Designing a nanobody against a 2Fe-2S domain

The site on this target, a 2Fe-2S iron-sulfur cluster binding domain-containing protein from Pseudomonadota, mixes two kinds of chemistry. A proline and a tryptophan offer a nonpolar patch on a helix, while charged side chains lie beside them and on nearby strands and loops. A binder has to cover the patch without leaving polar groups cut off from both water and partners.

Target sequence: MPKVTYIEANGDEHVVVAPDGANAMETALENGVPGIDGFCGGQASCATCHVYVDEPWLGVTGKADPAIELALLEPLGATQENSRLACQIKLTRELHGLVLRMPEKQG

Starting nanobody: DVQLVESGGGVVQPGGSLRLSCVASGYTSDFSWMGWYRQAPGKEREKVAHILESGYTDYADSAKGRFTISRDESKNTVYLQMNSLRPEDTAAYYCRAGEIGRSTSYWGQGTLVTVSS

Here is the predicted structure of the unmutated complex.
Amino acid sequence: MPKVTYIEANGDEHVVVAPDGANAMETALENGVPGIDGFCGGQASCATCHVYVDEPWLGVTGKADPAIELALLEPLGATQENSRLACQIKLTRELHGLVLRMPEKQG
Amino acid sequence: DVQLVESGGGVVQPGGSLRLSCVASGYTSDFSWMGWYRQAPGKEREKVAHILESGYTDYADSAKGRFTISRDESKNTVYLQMNSLRPEDTAAYYCRAGEIGRSTSYWGQGTLVTVSS
Repeated sequence: MPKVTYIEANGDEHVVVAPDGANAMETALENGVPGIDGFCGGQASCATCHVYVDEPWLGVTGKADPAIELALLEPLGATQENSRLACQIKLTRELHGLVLRMPEKQG
Repeated sequence: DVQLVESGGGVVQPGGSLRLSCVASGYTSDFSWMGWYRQAPGKEREKVAHILESGYTDYADSAKGRFTISRDESKNTVYLQMNSLRPEDTAAYYCRAGEIGRSTSYWGQGTLVTVSS
């Protein structure tokens, strides 16, 4: 069961243990992690689960899909090279120790 | 306190090989990842390679096919085998690691690699 650290923009850390293959957005919501809204229920139709994937993990998570994720995120002006929608991140065993950082606000 | 100590740097001719080592001490939990970065004079520090706790490896484009990251069975030592070295590989090479359940990472002091004709 991978352990994931969610970090708020103010630096507050939330360490969560997730079932293998769990959705990173749903995992945050189920554990009461502030800073992720998830209004679209994980269907990648809104930009309310924006996270920044720490560098060591980008090879496993992959980068944001241009048509699905970046199209929703880029208009909000907070997108970086490591931006993803948390609902598109599957928490597999390879991601044990993953660090996700949240923006100051969700869009 | 976690400490990372690099060794194995030196001067080598183009086409040569070097093996860098980094030994960790003072850690209280397993590392989620370990890796190598480098900084050439006048350039920004850049990723060379990472190895995750799972054994997954990732390389910068400049390193693929020439460099191999690995770690020992105890998982407190990470290596970088550098083959077919070029003058543009000249840099200070830094070990970096992160512990499971922590957001911070640790850096070594660096070891200098010089590739000169």

All structures and binding effects here are computed, and none has been checked by experiment. Each trial makes several swaps in the parent, the best design so far. Swaps always name binder residues.

Trial 1 is S32Y+L52I. Ser32 in CDR1 rests against target Trp57 and Gly97, and Leu52 in CDR2 meets the same tryptophan. The result is a large predicted loss, with no reliable placement of the binder. Tyrosine may crowd the space serine fills, or isoleucine's earlier branch may fit the tryptophan poorly.

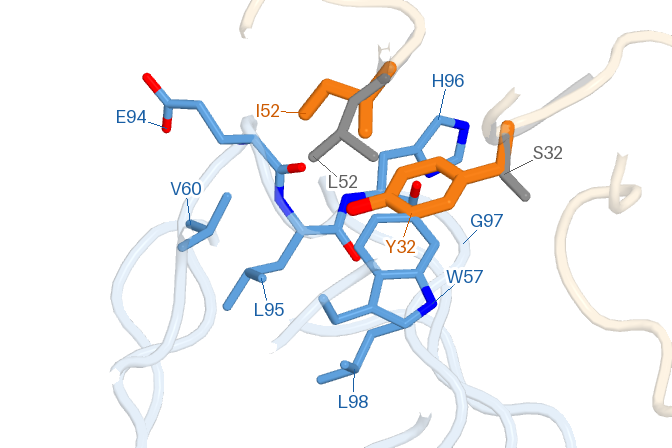
S32Y+L52I overlaid on the parent's pose near target Trp57 and Gly97, with old side chains gray, new ones orange and target residues blue. Dashes in these pictures mark polar contacts in a single prediction; the description keeps to bonds found in a majority of the models.

Trial 2, S32D+G101S, changes that serine along with Gly101 in CDR3, which grazes target Lys3, Thr5 and Val15. The pair is expected to hurt badly, and the binding arrangement becomes uncertain. Burying a carboxylate beside a tryptophan could be costly, as could giving up glycine's backbone freedom.

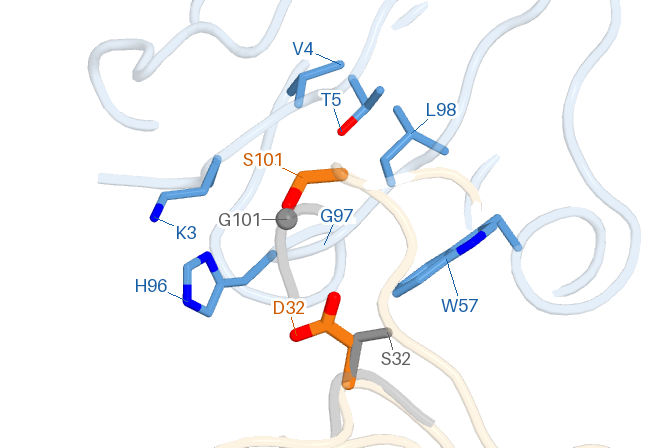
S32D+G101S overlaid on the parent's pose, with target Lys3, Thr5, Trp57 and Gly97.

In trial 3, Y56T+I100Y, the outgoing Tyr56 in CDR2 covers target Gly59 and Val60 and hydrogen-bonds to the Gly59 backbone, while Ile100 in CDR3 meets target Lys3 and His96. The modelled interface deteriorates. Thr56 hydrogen-bonds to target Glu94 instead, Tyr100 lies against target His96 and Gly97, and binder Glu53 loses its salt bridge to target Arg93. Leaving Val60 and Lys3 uncovered may cost more than the new contacts return.

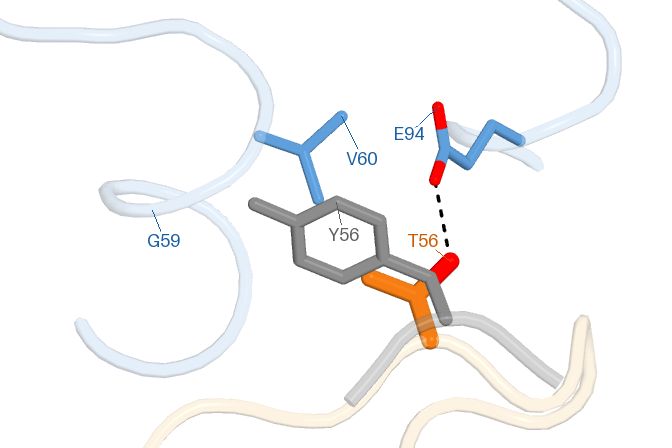
Y56T beside target Gly59, Val60 and Glu94.

Trial 4, Y56D+I100V+S103D, revisits both positions and adds Ser103 in CDR3. This serine touches target Ile7, hydrogen-bonds to target Glu13 and makes a backbone hydrogen bond with target Arg101. The predicted effect is strongly negative, leaving no trustworthy contacts to inspect. Repulsion is plausible, since the aspartates would sit near target Glu94 and Glu13.

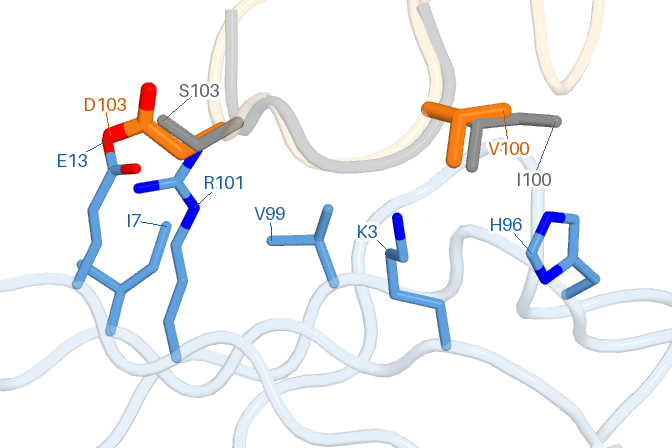
I100V+S103D with target Lys3, Glu13, His96 and Arg101.

Trial 5 tries W33A+S54Y. Trp33 in CDR1 lies against target Pro56 and Trp57, and Ser54 in CDR2 against target Glu94. By the model, the variant is far less likely to bind and has no settled position. Alanine probably strips away much of the cover on the nonpolar patch, though the added tyrosine may also interfere.

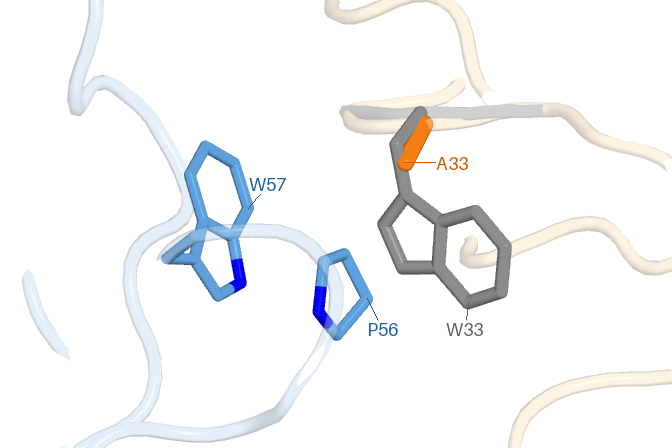
W33A overlaid on the parent's pose beside target Pro56 and Trp57.

Trial 6, Y56V+G101D, replaces the tyrosine on target Gly59 and Val60 and the glycine that skims the target's strands. It gives a predicted loss. Val56 contacts target Glu94 and Asp101 forms a salt bridge with target Lys3, while binder Glu53 again parts from target Arg93. As with threonine, a short branched residue at position 56 leaves the helix, which may outweigh the new charge pair.

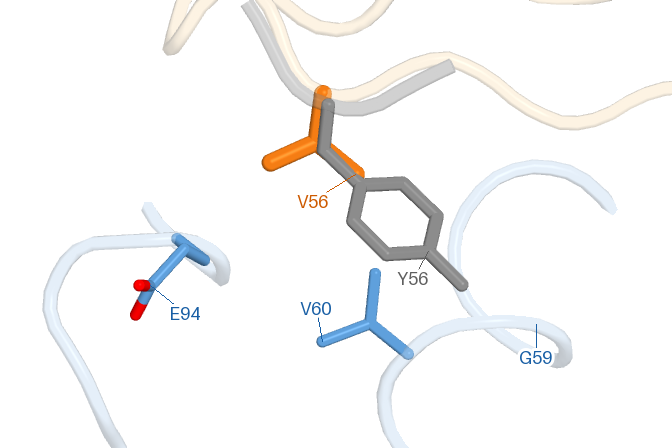
Y56V with target Gly59, Val60 and Glu94.

Trial 7 is D58N+R96Q+S103T. Asp58 in CDR2 only brushes target Gly59, Arg96 in CDR3 forms a salt bridge with target Glu55, and Ser103 sits by target Ile7, Glu13 and Arg101. The modelled interface deteriorates sharply, and no dependable complex emerges. Removing a positive charge near Glu55 could be responsible, as could threonine's extra methyl against the strands.

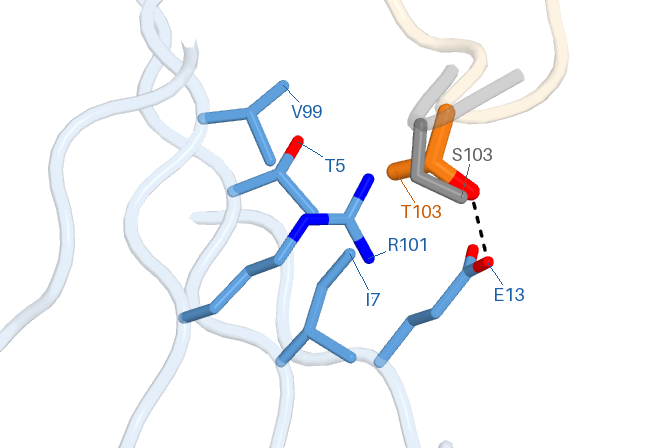
S103T near target Ile7, Glu13 and Arg101.

Trial 8 makes H50N+E53L+S103G. In CDR2, His50 leans on target Glu55 and Pro56 and Glu53 pairs with target Arg93, while Ser103 holds the strand contacts just described. The predicted effect is positive, and this design becomes the parent. Asn50 hydrogen-bonds to target Glu55, Leu53 grazes target His96, and Gly103 makes backbone hydrogen bonds to both target Glu13 and Arg101. The binder's framework Lys47 gains a salt bridge to Glu55, although binder Asp58 now sits near that same negative charge. Glycine may let the loop settle closer to the strands, but the three swaps share the credit.

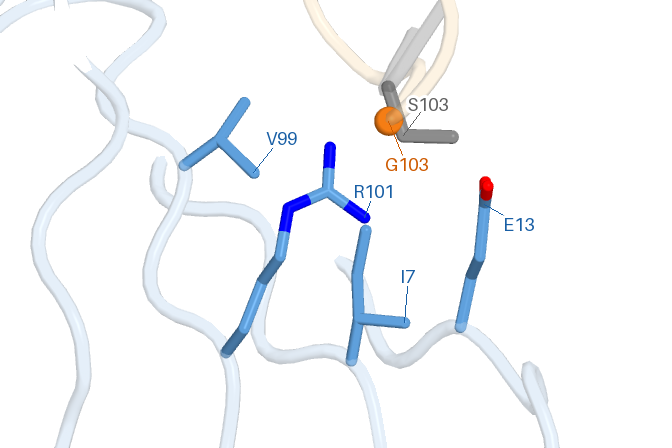
S103G with target Ile7, Glu13, Val99 and Arg101.

Trial 9, Y56N+D58Y, changes the tyrosine on target Gly59 and Val60 and the aspartate near target Glu55. A large predicted loss follows, and the binder's placement is unclear. Relieving a like-charge contact sounds helpful, but a bulky ring at position 58 may not fit, and this trial cannot separate the two swaps.

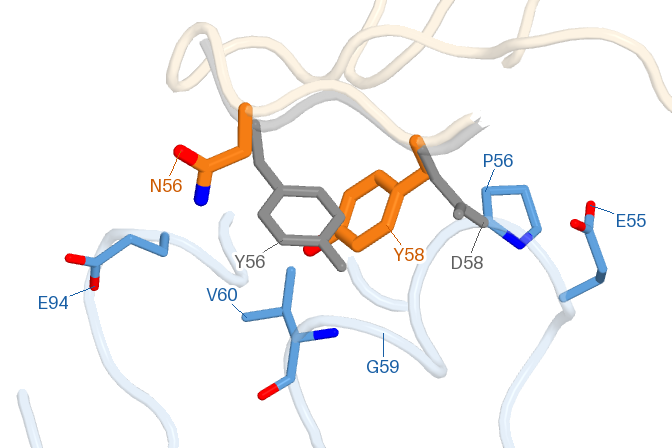
Y56N+D58Y overlaid on the parent's pose near target Glu55, Gly59 and Val60.

Trial 10 is I100V+R102M, both in CDR3. Ile100 contacts target Lys3 and His96, and Arg102 lightly touches target Thr5, Glu13 and Val99. The combination is expected to hurt greatly and yields no credible complex. Despite its slight contact, arginine may matter by offsetting the charge of Glu13, which methionine cannot do.

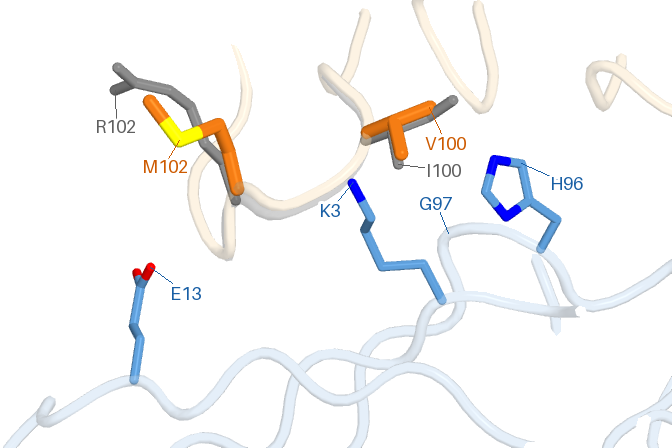
I100V+R102M with target Lys3, Glu13, His96 and Gly97.

Trial 11 combines L52R+Y56W+G101E. In this parent Leu52 covers target Pro56 and Trp57, Tyr56 remains on target Gly59 and Val60, and Gly101 skims target Thr5, Glu13 and Val15. The model makes this variant much less likely to bind, without a clear binding position. All three side chains grow and two gain a charge, so crowding and misplaced charge are both possible causes.

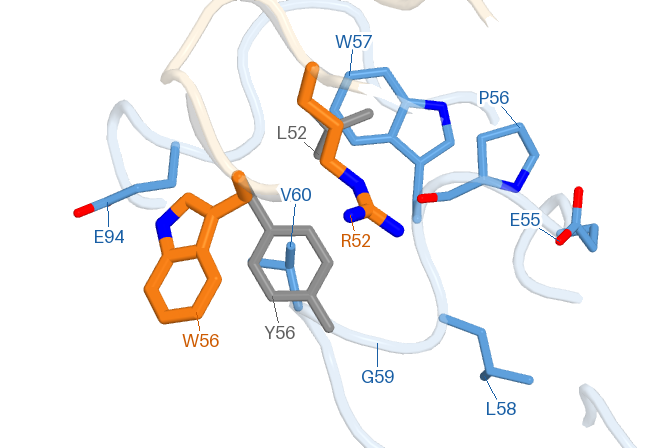
L52R+Y56W overlaid on the parent's pose by target Pro56, Trp57, Gly59 and Val60.

Trial 12, S32N+L52I, alters two residues that flank target Trp57. The predicted effect is heavily negative, and the new contacts cannot be read reliably. The tryptophan's surroundings seem sensitive to shape. Because L52I also appears in trial 1, it could explain both results, but so could enlarging Ser32.

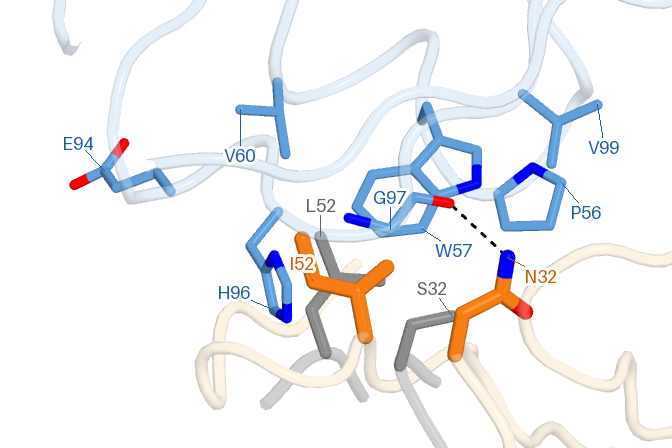
S32N+L52I around target Pro56, Trp57 and Gly97.

Trial 13 is F31L+Y56N. Phe31 in CDR1 has no consistent target contact, while Tyr56 hydrogen-bonds to target Gly59 and covers target Val60. The modelled interface improves, and both swaps pass into the parent. Leu31 likewise lacks a steady contact, Asn56 still touches Val60, and binder Ile100 now also reaches target Gly97. Keeping Val60, which threonine and valine do not, may matter more than the lost hydrogen bond. The contacts do not explain any role for Leu31. Since asparagine is acceptable here, D58Y becomes the likelier cause of the loss in trial 9.

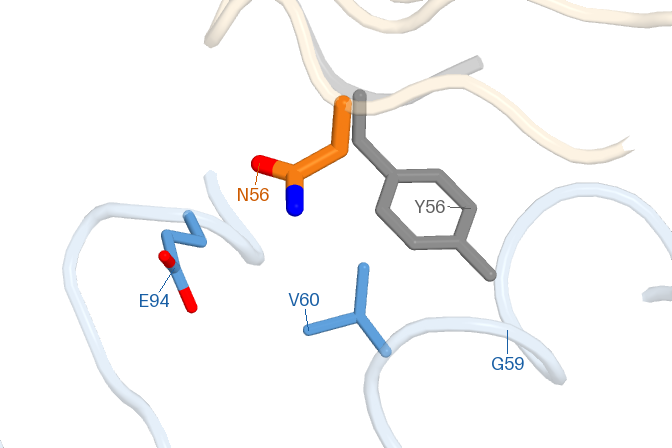
Y56N beside target Gly59, Val60 and Glu94.

Trial 14, R96K+I100V, trims the arginine paired with target Glu55 and the isoleucine on target Lys3, His96 and Gly97. It brings a predicted gain and becomes the parent. Val100 keeps all three contacts, Lys96 has no stable partner, and binder Leu52 picks up contact with target Pro56. The contacts do not fully explain a gain that costs a salt bridge, though binder Lys47 may already satisfy Glu55. The result also suggests that I100V is not the main problem in trials 4 and 10.

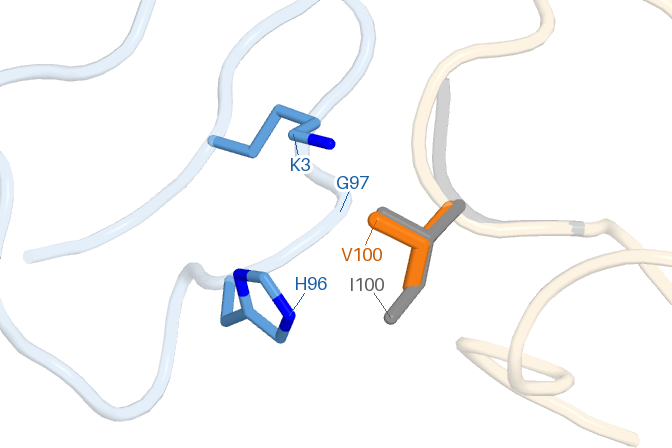
I100V against target Lys3, His96 and Gly97.

Trial 15, L53Q+G101Y+R102S, changes three residues with only glancing contacts: Leu53 by target His96, and Gly101 and Arg102 around target Thr5 and Glu13. The predicted loss is large, and the model cannot place the binder with confidence. Light contact need not mean freedom to change, since the loop may depend on glycine's flexibility or arginine's charge.

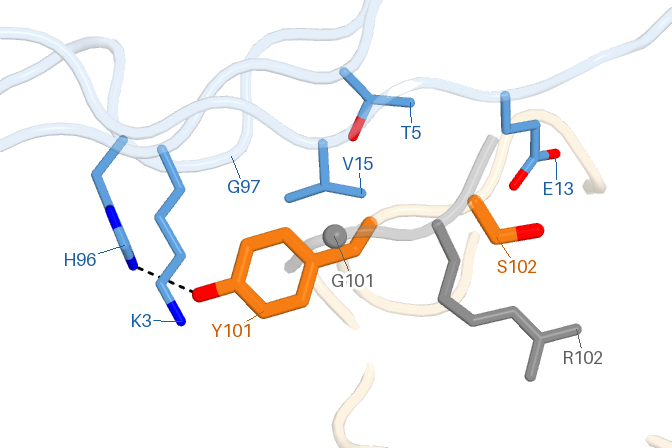
G101Y+R102S near target Lys3, Thr5, Glu13 and Val15.

Trial 16 is L52R+G103A. Leu52 lies on target Pro56 and Trp57, and Gly103 makes backbone hydrogen bonds with target Glu13 and Arg101. The modelled interface deteriorates severely. Arg52 hydrogen-bonds to the Pro56 backbone and touches target Trp57 and Val60, while binder Asn50 and Asn56 lose their packing against Pro56 and Val60 respectively. Ala103 touches Glu13 but makes neither backbone bond. Arginine probably displaces its neighbours, and the added methyl may hold CDR3 off the strands.

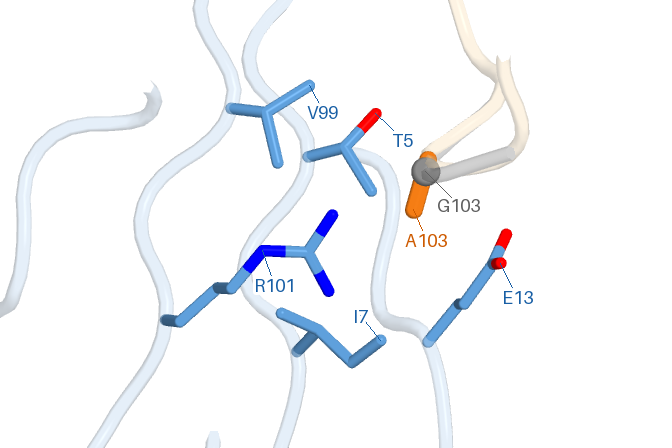
G103A with target Ile7, Glu13 and Arg101.

The best design comes from trial 14 and carries F31L+H50N+E53L+Y56N+R96K+I100V+S103G, a large predicted gain over the start.

Final sequence: DVQLVESGGGVVQPGGSLRLSCVASGYTSDLSWMGWYRQAPGKEREKVANILLSGNTDYADSAKGRFTISRDESKNTVYLQMNSLRPEDTAAYYCKAGEVGRGTSYWGQGTLVTVSS

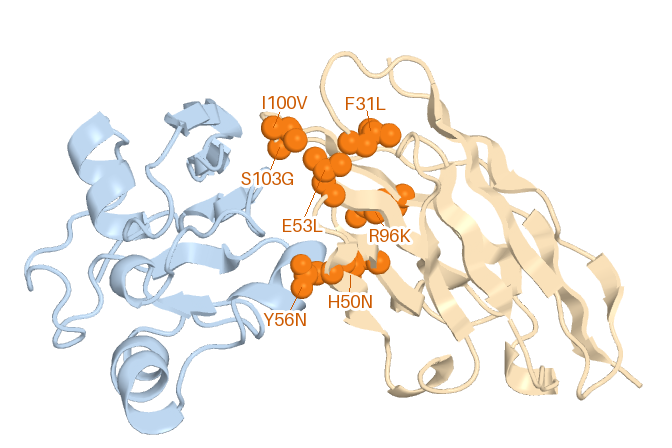
The final complex, with the target pale blue, the binder pale orange and the side chains that differ from the start as orange spheres.

The predictions favor a binder that surrounds target Pro56 and Trp57 with a small Ser32, an aromatic Trp33 and an aliphatic Leu52, joined by Asn50 hydrogen-bonding to the proline's backbone. Beside this patch, framework Tyr37 and Lys47 give target Glu55 a hydrogen bond and a countercharge, Ser54 meets target Glu94, and Asn56 stays on target Val60. In CDR3, they favor a compact nonpolar Val100 against target Lys3, His96 and Gly97, and a Gly103 whose backbone can bond to target Glu13 and Arg101, with binder Gly101 and Arg102 retained between them.

They disfavor larger side chains at binder positions 32 and 101, alanine at 33, isoleucine or arginine at 52, short branched residues at 56, a bulky ring at 58, and added acids near the target's glutamates. Because every swap is tried alongside others, each of these preferences is an inference from combinations.